# A nanobody against a DUF5655 protein

An isoleucine on a beta strand, its backbone available for hydrogen bonding, is the landmark of this site, which also spans neighbouring helices. The target is a DUF5655 domain-containing protein from Eubacteriales, or possibly one domain of it. All structures and outcomes here are model predictions, and experiments might show something different.

Target sequence: MDVLRFFDRRPRELELYQAFAAKVLAARPDTHIRVLKSQITLENRHGFAFVSLPRRKVGEPSVVVSIGLPYRISSPRIWMAVEPYPNRWTHHLLLSDETQLDAELMGWITEAAAFAAAK

Starting nanobody: EVQLVESGGGLVQPGGSLRLSCAASGVTFSTFLMGWFRQAPGKGREFVATHVRLVSRSRTNYADSVKGRFTISRDNAGNSVYLQMNSLRAEDTAVYYCLFRPLYGSSGYRTTGYWGQGTQVTVSS

In silico complex, binder last:
Amino acid sequence: MDVLRFFDRRPRELELYQAFAAKVLAARPDTHIRVLKSQITLENRHGFAFVSLPRRKVGEPSVVVSIGLPYRISSPRIWMAVEPYPNRWTHHLLLSDETQLDAELMGWITEAAAFAAAK
Amino acid sequence: EVQLVESGGGLVQPGGSLRLSCAASGVTFSTFLMGWFRQAPGKGREFVATHVRLVSRSRTNYADSVKGRFTISRDNAGNSVYLQMNSLRAEDTAVYYCLFRPLYGSSGYRTTGYWGQGTQVTVSS
Repeated sequence: MDVLRFFDRRPRELELYQAFAAKVLAARPDTHIRVLKSQITLENRHGFAFVSLPRRKVGEPSVVVSIGLPYRISSPRIWMAVEPYPNRWTHHLLLSDETQLDAELMGWITEAAAFAAAK
Repeated sequence: EVQLVESGGGLVQPGGSLRLSCAASGVTFSTFLMGWFRQAPGKGREFVATHVRLVSRSRTNYADSVKGRFTISRDNAGNSVYLQMNSLRAEDTAVYYCLFRPLYGSSGYRTTGYWGQGTQVTVSS
């Protein structure tokens, strides 16, 4: 219900979110999902991954995947990285195709989930 | 309230086949994942296979250890999921659990998954 409203008139973005969520839940079935006004939160003890819509125009239907780690990822896939607190980096990636849900991204999700669980 | 009924477990020889079924009732969600996890004695619960209905198609995922041997499918109504298990091996022995997992939460509320009670699969000579 709320996911459909979050992605109202955005069927491609909904499909991308569902593919992402399915992969996370396959590895971490006890993940909690919470739909907020501007983002969807995937969490254990704390949020470890987030899905949102791009704030500015991008060339194709996309979602933003955000992951929290205690260090900065050095990769061209990182669209933007911010450090809102010391040793807490939020990394933003654009997801525009399901092939981008690869071992590298899922490895970062694994690290993010471990980091969130340890807090 | 979602309820899951699992069936199809049993005793089978190595190289044999079984088909597991899981029927979900009380489903009020439009988007959800269904799938199978298993737990061998003394081990943690591990992923086997999932099926999710997307807007334009369906997506399946398999653990590497079962690829090519197991097939997950879903009925047309979408509330039952099946696991066809071929070329079974002793290491496939486990309790198999059905998972039903909504892909969303209500505004501000957290969601979690629903698990079946499990069905025993034993592969033994």

Numbering is sequential along each chain and follows no antibody scheme. Each round mutates the incumbent, the best design so far, and is judged against it.

## Round 1: serine 56 to isoleucine

Q: Binder Ser56, in CDR2, hydrogen-bonds to target Glu15. With isoleucine there, is binding predicted to be more or less avid?

A: Less avid, it seems. No reliable pose emerges, but isoleucine has no hydroxyl to offer the carboxylate, a likely cost.

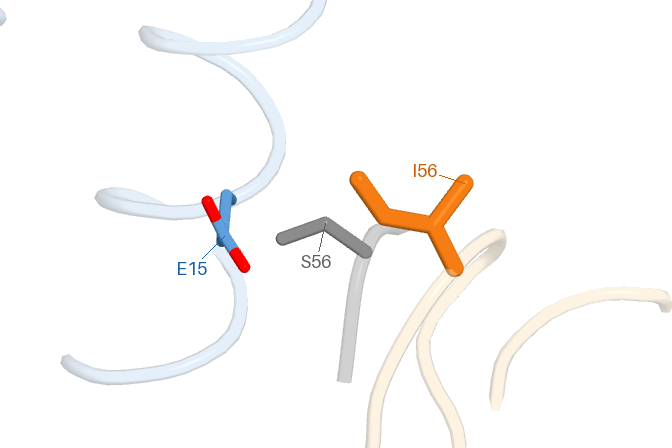
Serine 56 to isoleucine near target Glu15, with the variant overlaid on the earlier pose (old side chain gray, new orange, target blue). Here and below, any dashes link polar atoms that lie close in one sampled model; the description keeps to bonds found in a majority of the models.

## Round 2: serine 30 to threonine

Q: Binder Ser30, in CDR1, grazes target Leu4. Is threonine predicted to be affinity-enhancing, affinity-reducing or affinity-neutral?

A: Affinity-reducing, in the model. The pose is uncertain, and so faint an original contact does not explain the loss.

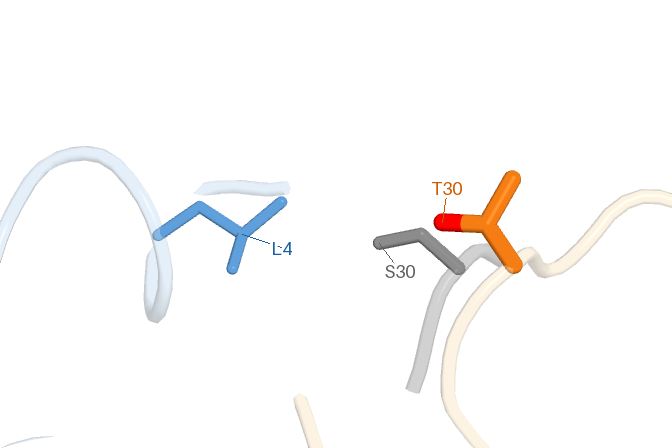
Serine 30 to threonine, with target Leu4.

## Round 3: glycine 105 to asparagine

Q: Binder Gly105, in CDR3, lightly touches target Asp2, Ile33 and Val35. Will asparagine let the binder engage more strongly?

A: No, far less strongly, by prediction. The binder cannot be placed confidently. The loop may depend on glycine's small size or backbone freedom.

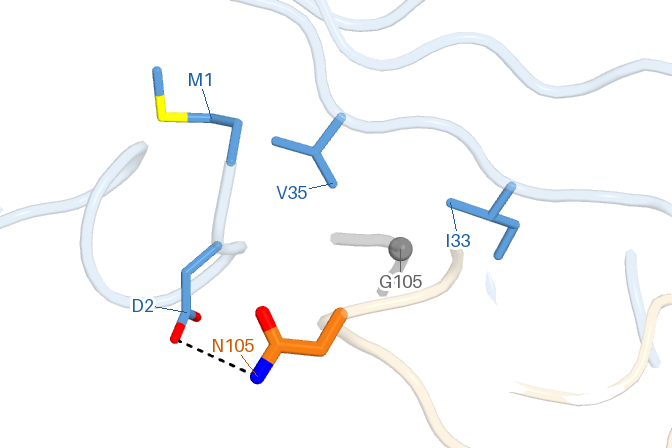
Glycine 105 to asparagine, with target Asp2, Ile33 and Val35.

## Round 4: threonine 111 to tyrosine

Q: Binder Thr111, in CDR3, hydrogen-bonds to the backbone of target Ile33 through both main chain and side chain. Does tyrosine leave the target more firmly bound?

A: No, much less firmly, the model suggests, and without a dependable pose. The large ring probably cannot reproduce threonine's close fit against the strand.

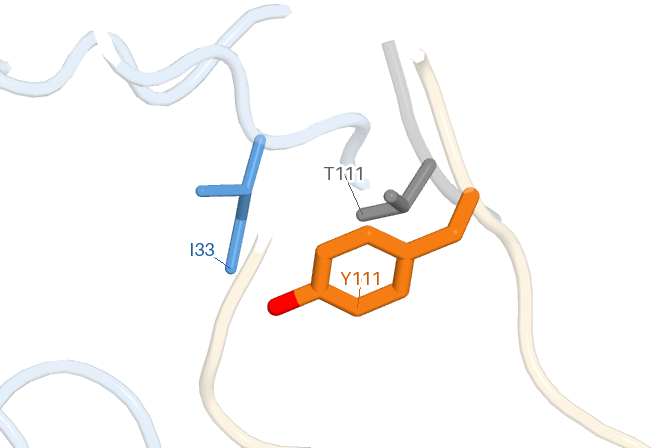
Threonine 111 to tyrosine, with target Ile33.

## Round 5: leucine 33 to valine

Q: Binder Leu33, in CDR1, rests on target Ala22. Does the valine variant bind more tightly than the incumbent?

A: No, predicted binding is far looser, with no settled pose. Valine may be too short to reach the small alanine on the helix.

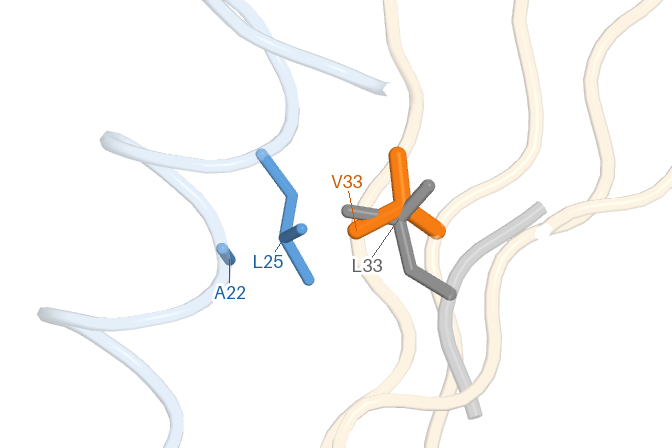
Leucine 33 to valine, with target Ala22 and Leu25.

## Round 6: glycine 108 to proline

Q: Binder Gly108, in CDR3, hydrogen-bonds backbone to backbone with target Val35. With proline, is binding more or less avid?

A: Much less avid, according to the model, which finds no trustworthy pose. Proline lacks an amide hydrogen and restricts the backbone, either of which could spoil the pairing.

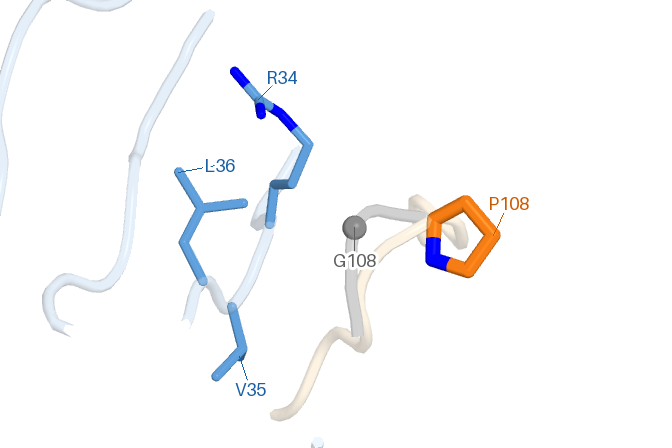
Glycine 108 to proline, with target Arg34, Val35 and Leu36.

## Round 7: threonine 111 to serine

Q: Binder Thr111 hydrogen-bonds to the backbone of target Ile33. How would you categorise the effect of serine on predicted affinity?

A: Strongly affinity-reducing, with the pose unresolved. Serine keeps the hydroxyl, so threonine's methyl branch probably matters too, perhaps by orienting that hydroxyl or favoring an extended backbone.

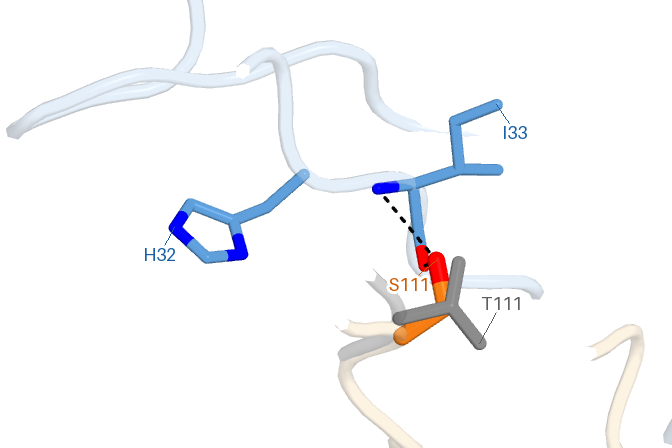
Threonine 111 to serine, with target His32 and Ile33.

## Round 8: leucine 54 to lysine

Q: Binder Leu54, in CDR2, lies against target Glu15 and Gln18. Will lysine make engagement stronger?

A: No, it is predicted to be far weaker, and no convincing pose appears. Despite the nearby glutamate, this spot seems to need nonpolar packing more than a positive charge.

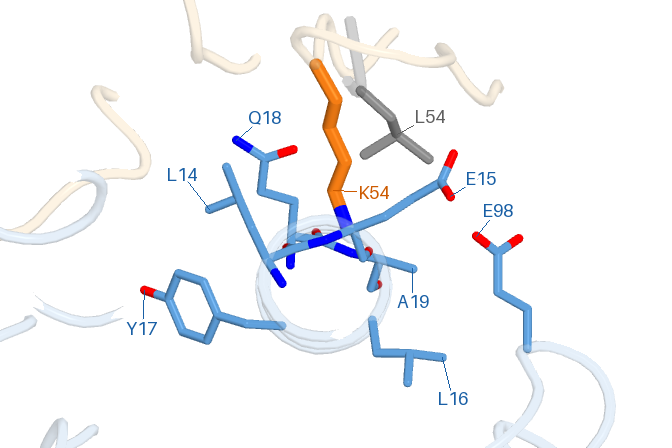
Leucine 54 to lysine near target Glu15, Gln18 and Ala19, with the variant overlaid on the earlier pose.

## Round 9: arginine 101 to tyrosine

Q: Binder Arg101, in CDR3, contacts target Leu25 and hydrogen-bonds to the backbone of target Thr31. Is the target held more firmly with tyrosine?

A: Yes, far more firmly in the prediction, and this variant becomes the incumbent. Tyr101 packs against target Leu25, Thr31 and Ile33 and hydrogen-bonds to the backbones of the latter two. Its ring probably suits this nonpolar patch better than a charged group, while its hydroxyl satisfies the backbone.

Elsewhere, binder Thr50 and Val55 lose their packing on target Ala26 and Leu14, respectively, and binder Arg59 no longer sits near the like charge of target Lys23.

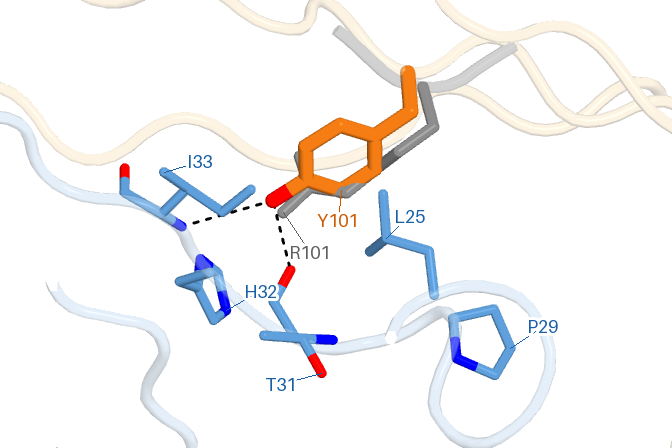
Arginine 101 to tyrosine, with target Leu25, Thr31 and Ile33.

## Round 10: tyrosine 109 to glutamate

Q: Binder Tyr109, in CDR3, only brushes target Ile33 and Arg34. Does the glutamate variant bind more tightly?

A: Yes, more tightly, as modelled, so it joins Tyr101 in the incumbent. Glu109 is just as peripheral, though binder Thr111 now packs on target Ile33. A negative charge might suit target Arg34, but no salt bridge appears, and the cause remains unclear.

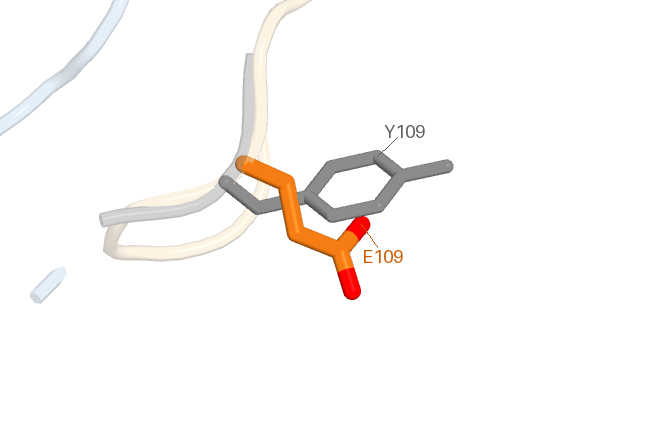
Tyrosine 109 to glutamate, with no target residue near enough to draw.

## Round 11: arginine 110 to proline

Q: Binder Arg110, in CDR3, lies against target His32 and the like-charged Arg34, and forms a salt bridge with target Glu43. With proline, is binding more or less avid?

A: Less avid, by prediction. Pro110 keeps only the Arg34 contact, and binder Thr111 stops packing on target Ile33. The lost bridge and packing apparently outweigh any relief from repulsion.

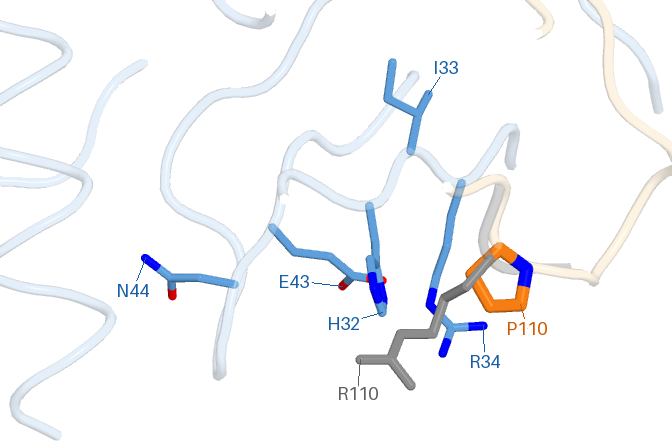
Arginine 110 to proline, with target His32, Arg34 and Glu43.

## Round 12: glycine 108 to arginine

Q: The backbone of binder Gly108 now hydrogen-bonds to target Arg34 as well as Val35. Does arginine enhance affinity, reduce it or leave it alone?

A: It reduces predicted affinity. Arg108 loses those bonds and merely grazes target Arg34. Binder Ser107 and Thr111 lose packing on target Met1 and Ile33, respectively, and binder Arg59 nears the like-charged target Arg12. A side chain here probably pushes the loop off the strand.

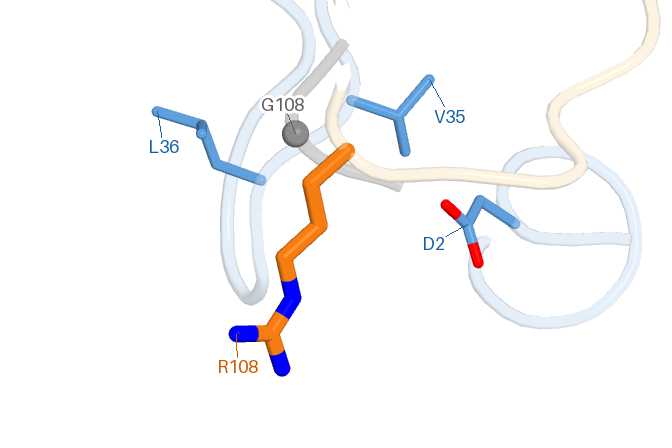
Glycine 108 to arginine, with target Asp2, Val35 and Leu36.

## Round 13: valine 55 to proline

Q: Binder Val55, in CDR2, makes marginal contact with target Glu15. Will proline strengthen engagement?

A: No, modelled engagement weakens. Pro55 has no lasting target contact. So little is lost directly that altered loop shape is a plausible cause.

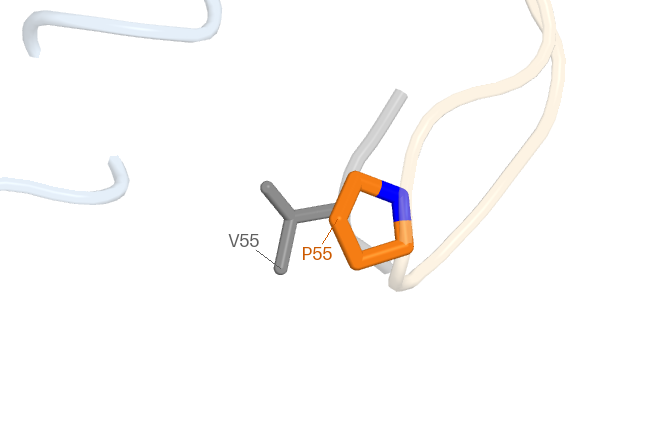
Valine 55 to proline, with the old binder overlaid on the new pose and no target residue near enough to draw.

## Round 14: tyrosine 104 to glutamate and glycine 105 to tyrosine

Q: In CDR3, binder Tyr104 rests on target Leu4, while binder Gly105 skims target Asp2, Val3 and Val35. Do glutamate and tyrosine, respectively, hold the target more firmly?

A: No, less firmly, the model predicts. Glu104 still contacts Leu4, and Tyr105 packs on target Val3, Ile33 and Val35. Binder Thr112 gains contact with target His32, but binder Gly108 loses its bond to target Arg34. Charge beside a leucine or bulk replacing glycine could be responsible; the mutations cannot be separated.

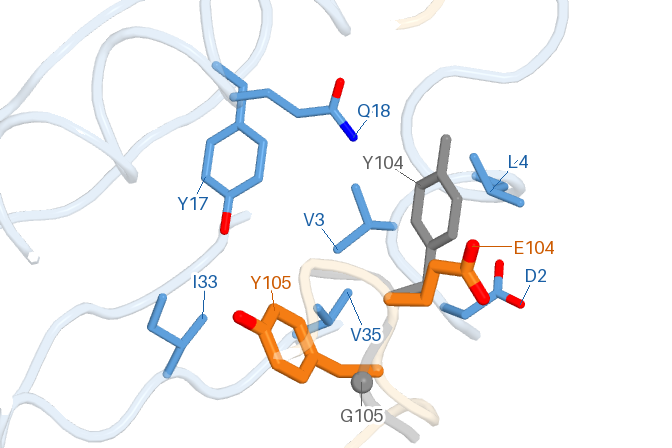
Tyrosine 104 to glutamate and glycine 105 to tyrosine, with target Val3, Leu4, Ile33 and Val35.

## Round 15: glycine 108 to glutamine

Q: Binder Gly108 makes backbone hydrogen bonds to target Arg34 and Val35. Does the glutamine variant bind more tightly?

A: No, predicted binding is looser. Gln108 only skims those residues. Binder Ser107 loses its hydrogen bond to the backbone of target Met1, and binder Thr111 its packing on target Ile33. Glutamine is neutral, so charge alone is unlikely to explain arginine's result.

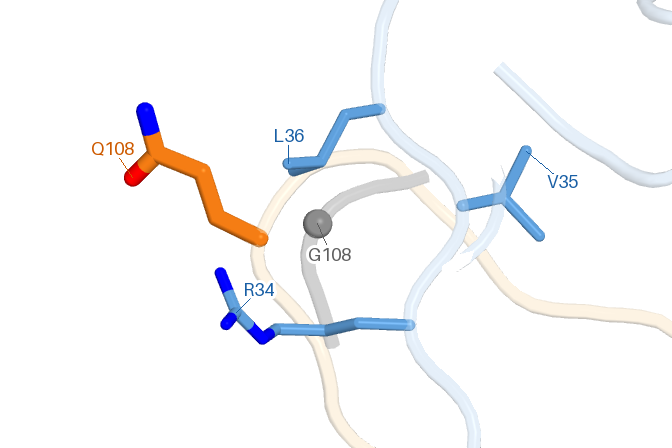
Glycine 108 to glutamine, with target Arg34, Val35 and Leu36.

## Round 16: phenylalanine 32 to leucine and serine 107 to tyrosine

Q: Binder Phe32, in CDR1, has no consistent target contact. Binder Ser107, in CDR3, touches target Met1 and hydrogen-bonds to its backbone. With leucine and tyrosine, respectively, is binding more or less avid?

A: Far more avid, the model suggests, and both mutations enter the incumbent. Leu32 packs on target Gln18. Tyr107 lies along target Val35, Leu36 and Lys37, hydrogen-bonding to the Lys37 backbone.

In CDR2, binder Val52 and Leu54 gain packing on target Ala22 and Ala19, respectively, and the backbone of binder Arg53 bonds to target Gln18. The fit seems to improve at both helix and strand, but neither mutation can be credited alone.

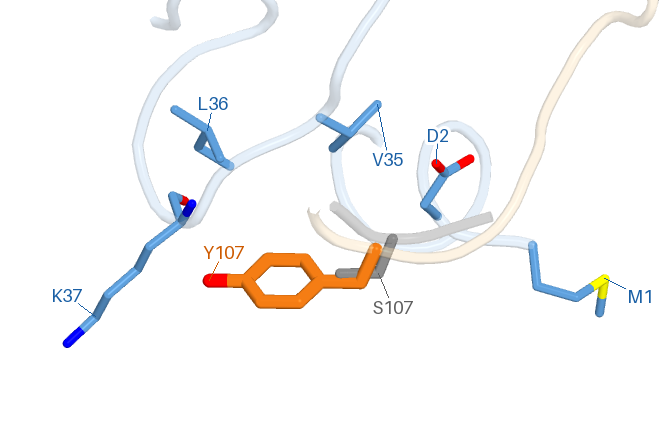
Serine 107 to tyrosine, with target Met1, Val35, Leu36 and Lys37.

## Round 17: leucine 103 to isoleucine

Q: Binder Leu103, in CDR3, sits against target Gln18. Is isoleucine affinity-enhancing, affinity-reducing or affinity-neutral?

A: Strongly affinity-reducing, as computed. Ile103 still contacts Gln18, and binder Arg57 gains a salt bridge with target Glu15. However, binder Arg53 and Gly105 lose backbone hydrogen bonds to target Gln18 and Asp2, respectively, and binder Tyr104 leaves target Leu4. Branching closer to the backbone may shift the surrounding loops.

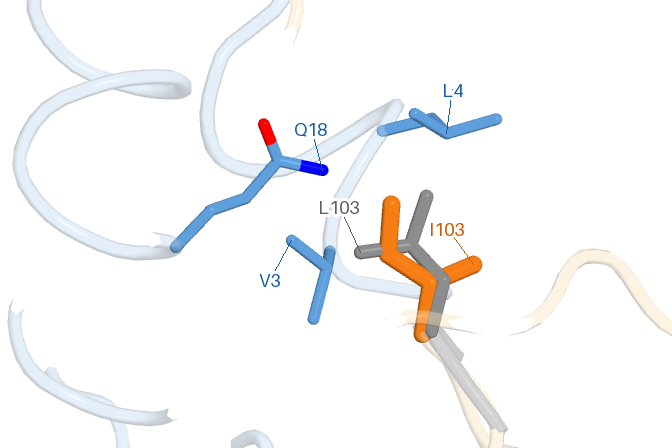
Leucine 103 to isoleucine, with target Val3, Leu4 and Gln18.

## Round 18: glycine 108 to alanine

Q: Binder Gly108 still hydrogen-bonds through its backbone to target Arg34 and Val35. Will alanine let the binder engage more strongly?

A: No, less strongly, by prediction. Ala108 keeps the Val35 bond but loses the one to Arg34. Binder Tyr107 gives up its packing on target Val35 and its bond to target Lys37, and binder Tyr104 slips off target Leu4. Even a methyl group seems to disturb this loop.

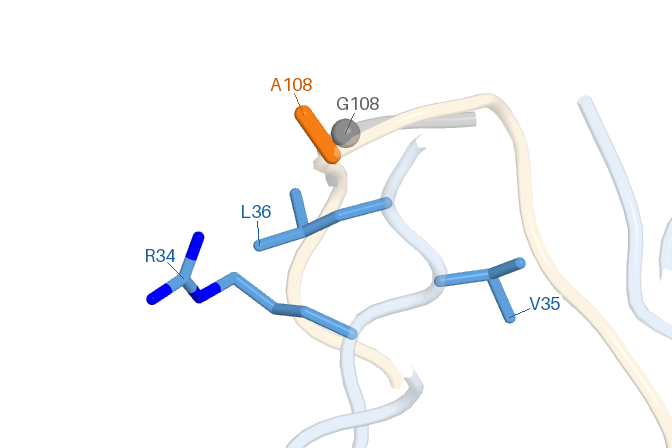
Glycine 108 to alanine, with target Arg34, Val35 and Leu36.

## What this target wants

The best design carries phenylalanine 32 to leucine, arginine 101 to tyrosine, serine 107 to tyrosine and tyrosine 109 to glutamate. It is predicted to bind far better than the start, with a confidently modelled interface.

Final nanobody: EVQLVESGGGLVQPGGSLRLSCAASGVTFSTLLMGWFRQAPGKGREFVATHVRLVSRSRTNYADSVKGRFTISRDNAGNSVYLQMNSLRAEDTAVYYCLFYPLYGSYGERTTGYWGQGTQVTVSS

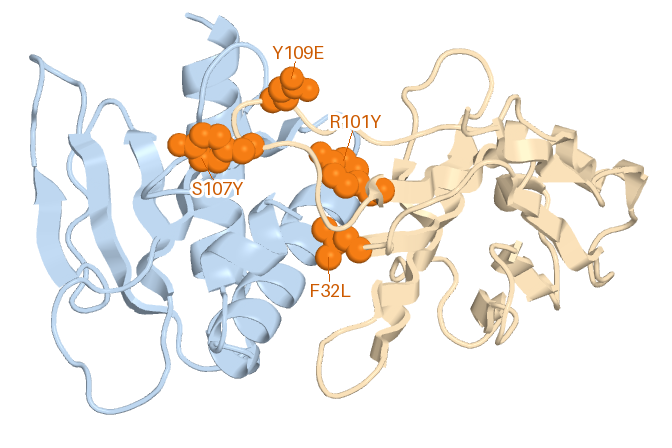
The final complex, with the target pale blue, the binder pale orange and the mutated side chains as orange spheres.

Along the target strand, the predictions favor close backbone pairing: binder Gly108 with target Val35, and binder Thr111 with target Ile33. They favor tyrosine at binder position 101, packing on target Leu25 and Ile33 while hydrogen-bonding to backbone. Binder Tyr107 plays a similar part at target Val35 to Lys37, though it is tested only together with Leu32. Glutamate is preferred to tyrosine at binder position 109, for uncertain reasons.

On the helices, they favor leucines at binder positions 33, 54 and 103, covering target Ala22 and the stretch around Gln18, and a small hydrogen-bonding serine at 56 for target Glu15. Binder Arg110 supplies a salt bridge to target Glu43. Binder Arg57 and Arg59 pair with target Glu98, and framework Phe37, Phe47 and Trp115 cover target Ala26 and Pro29, though no round tests these.

The predictions argue against replacing binder Gly105 or Gly108, putting proline at 55 or 110, or putting lysine at 54. They also warn against assuming that similar side chains are interchangeable: valine at 33, isoleucine at 103 and serine at 111 each bring a large predicted loss.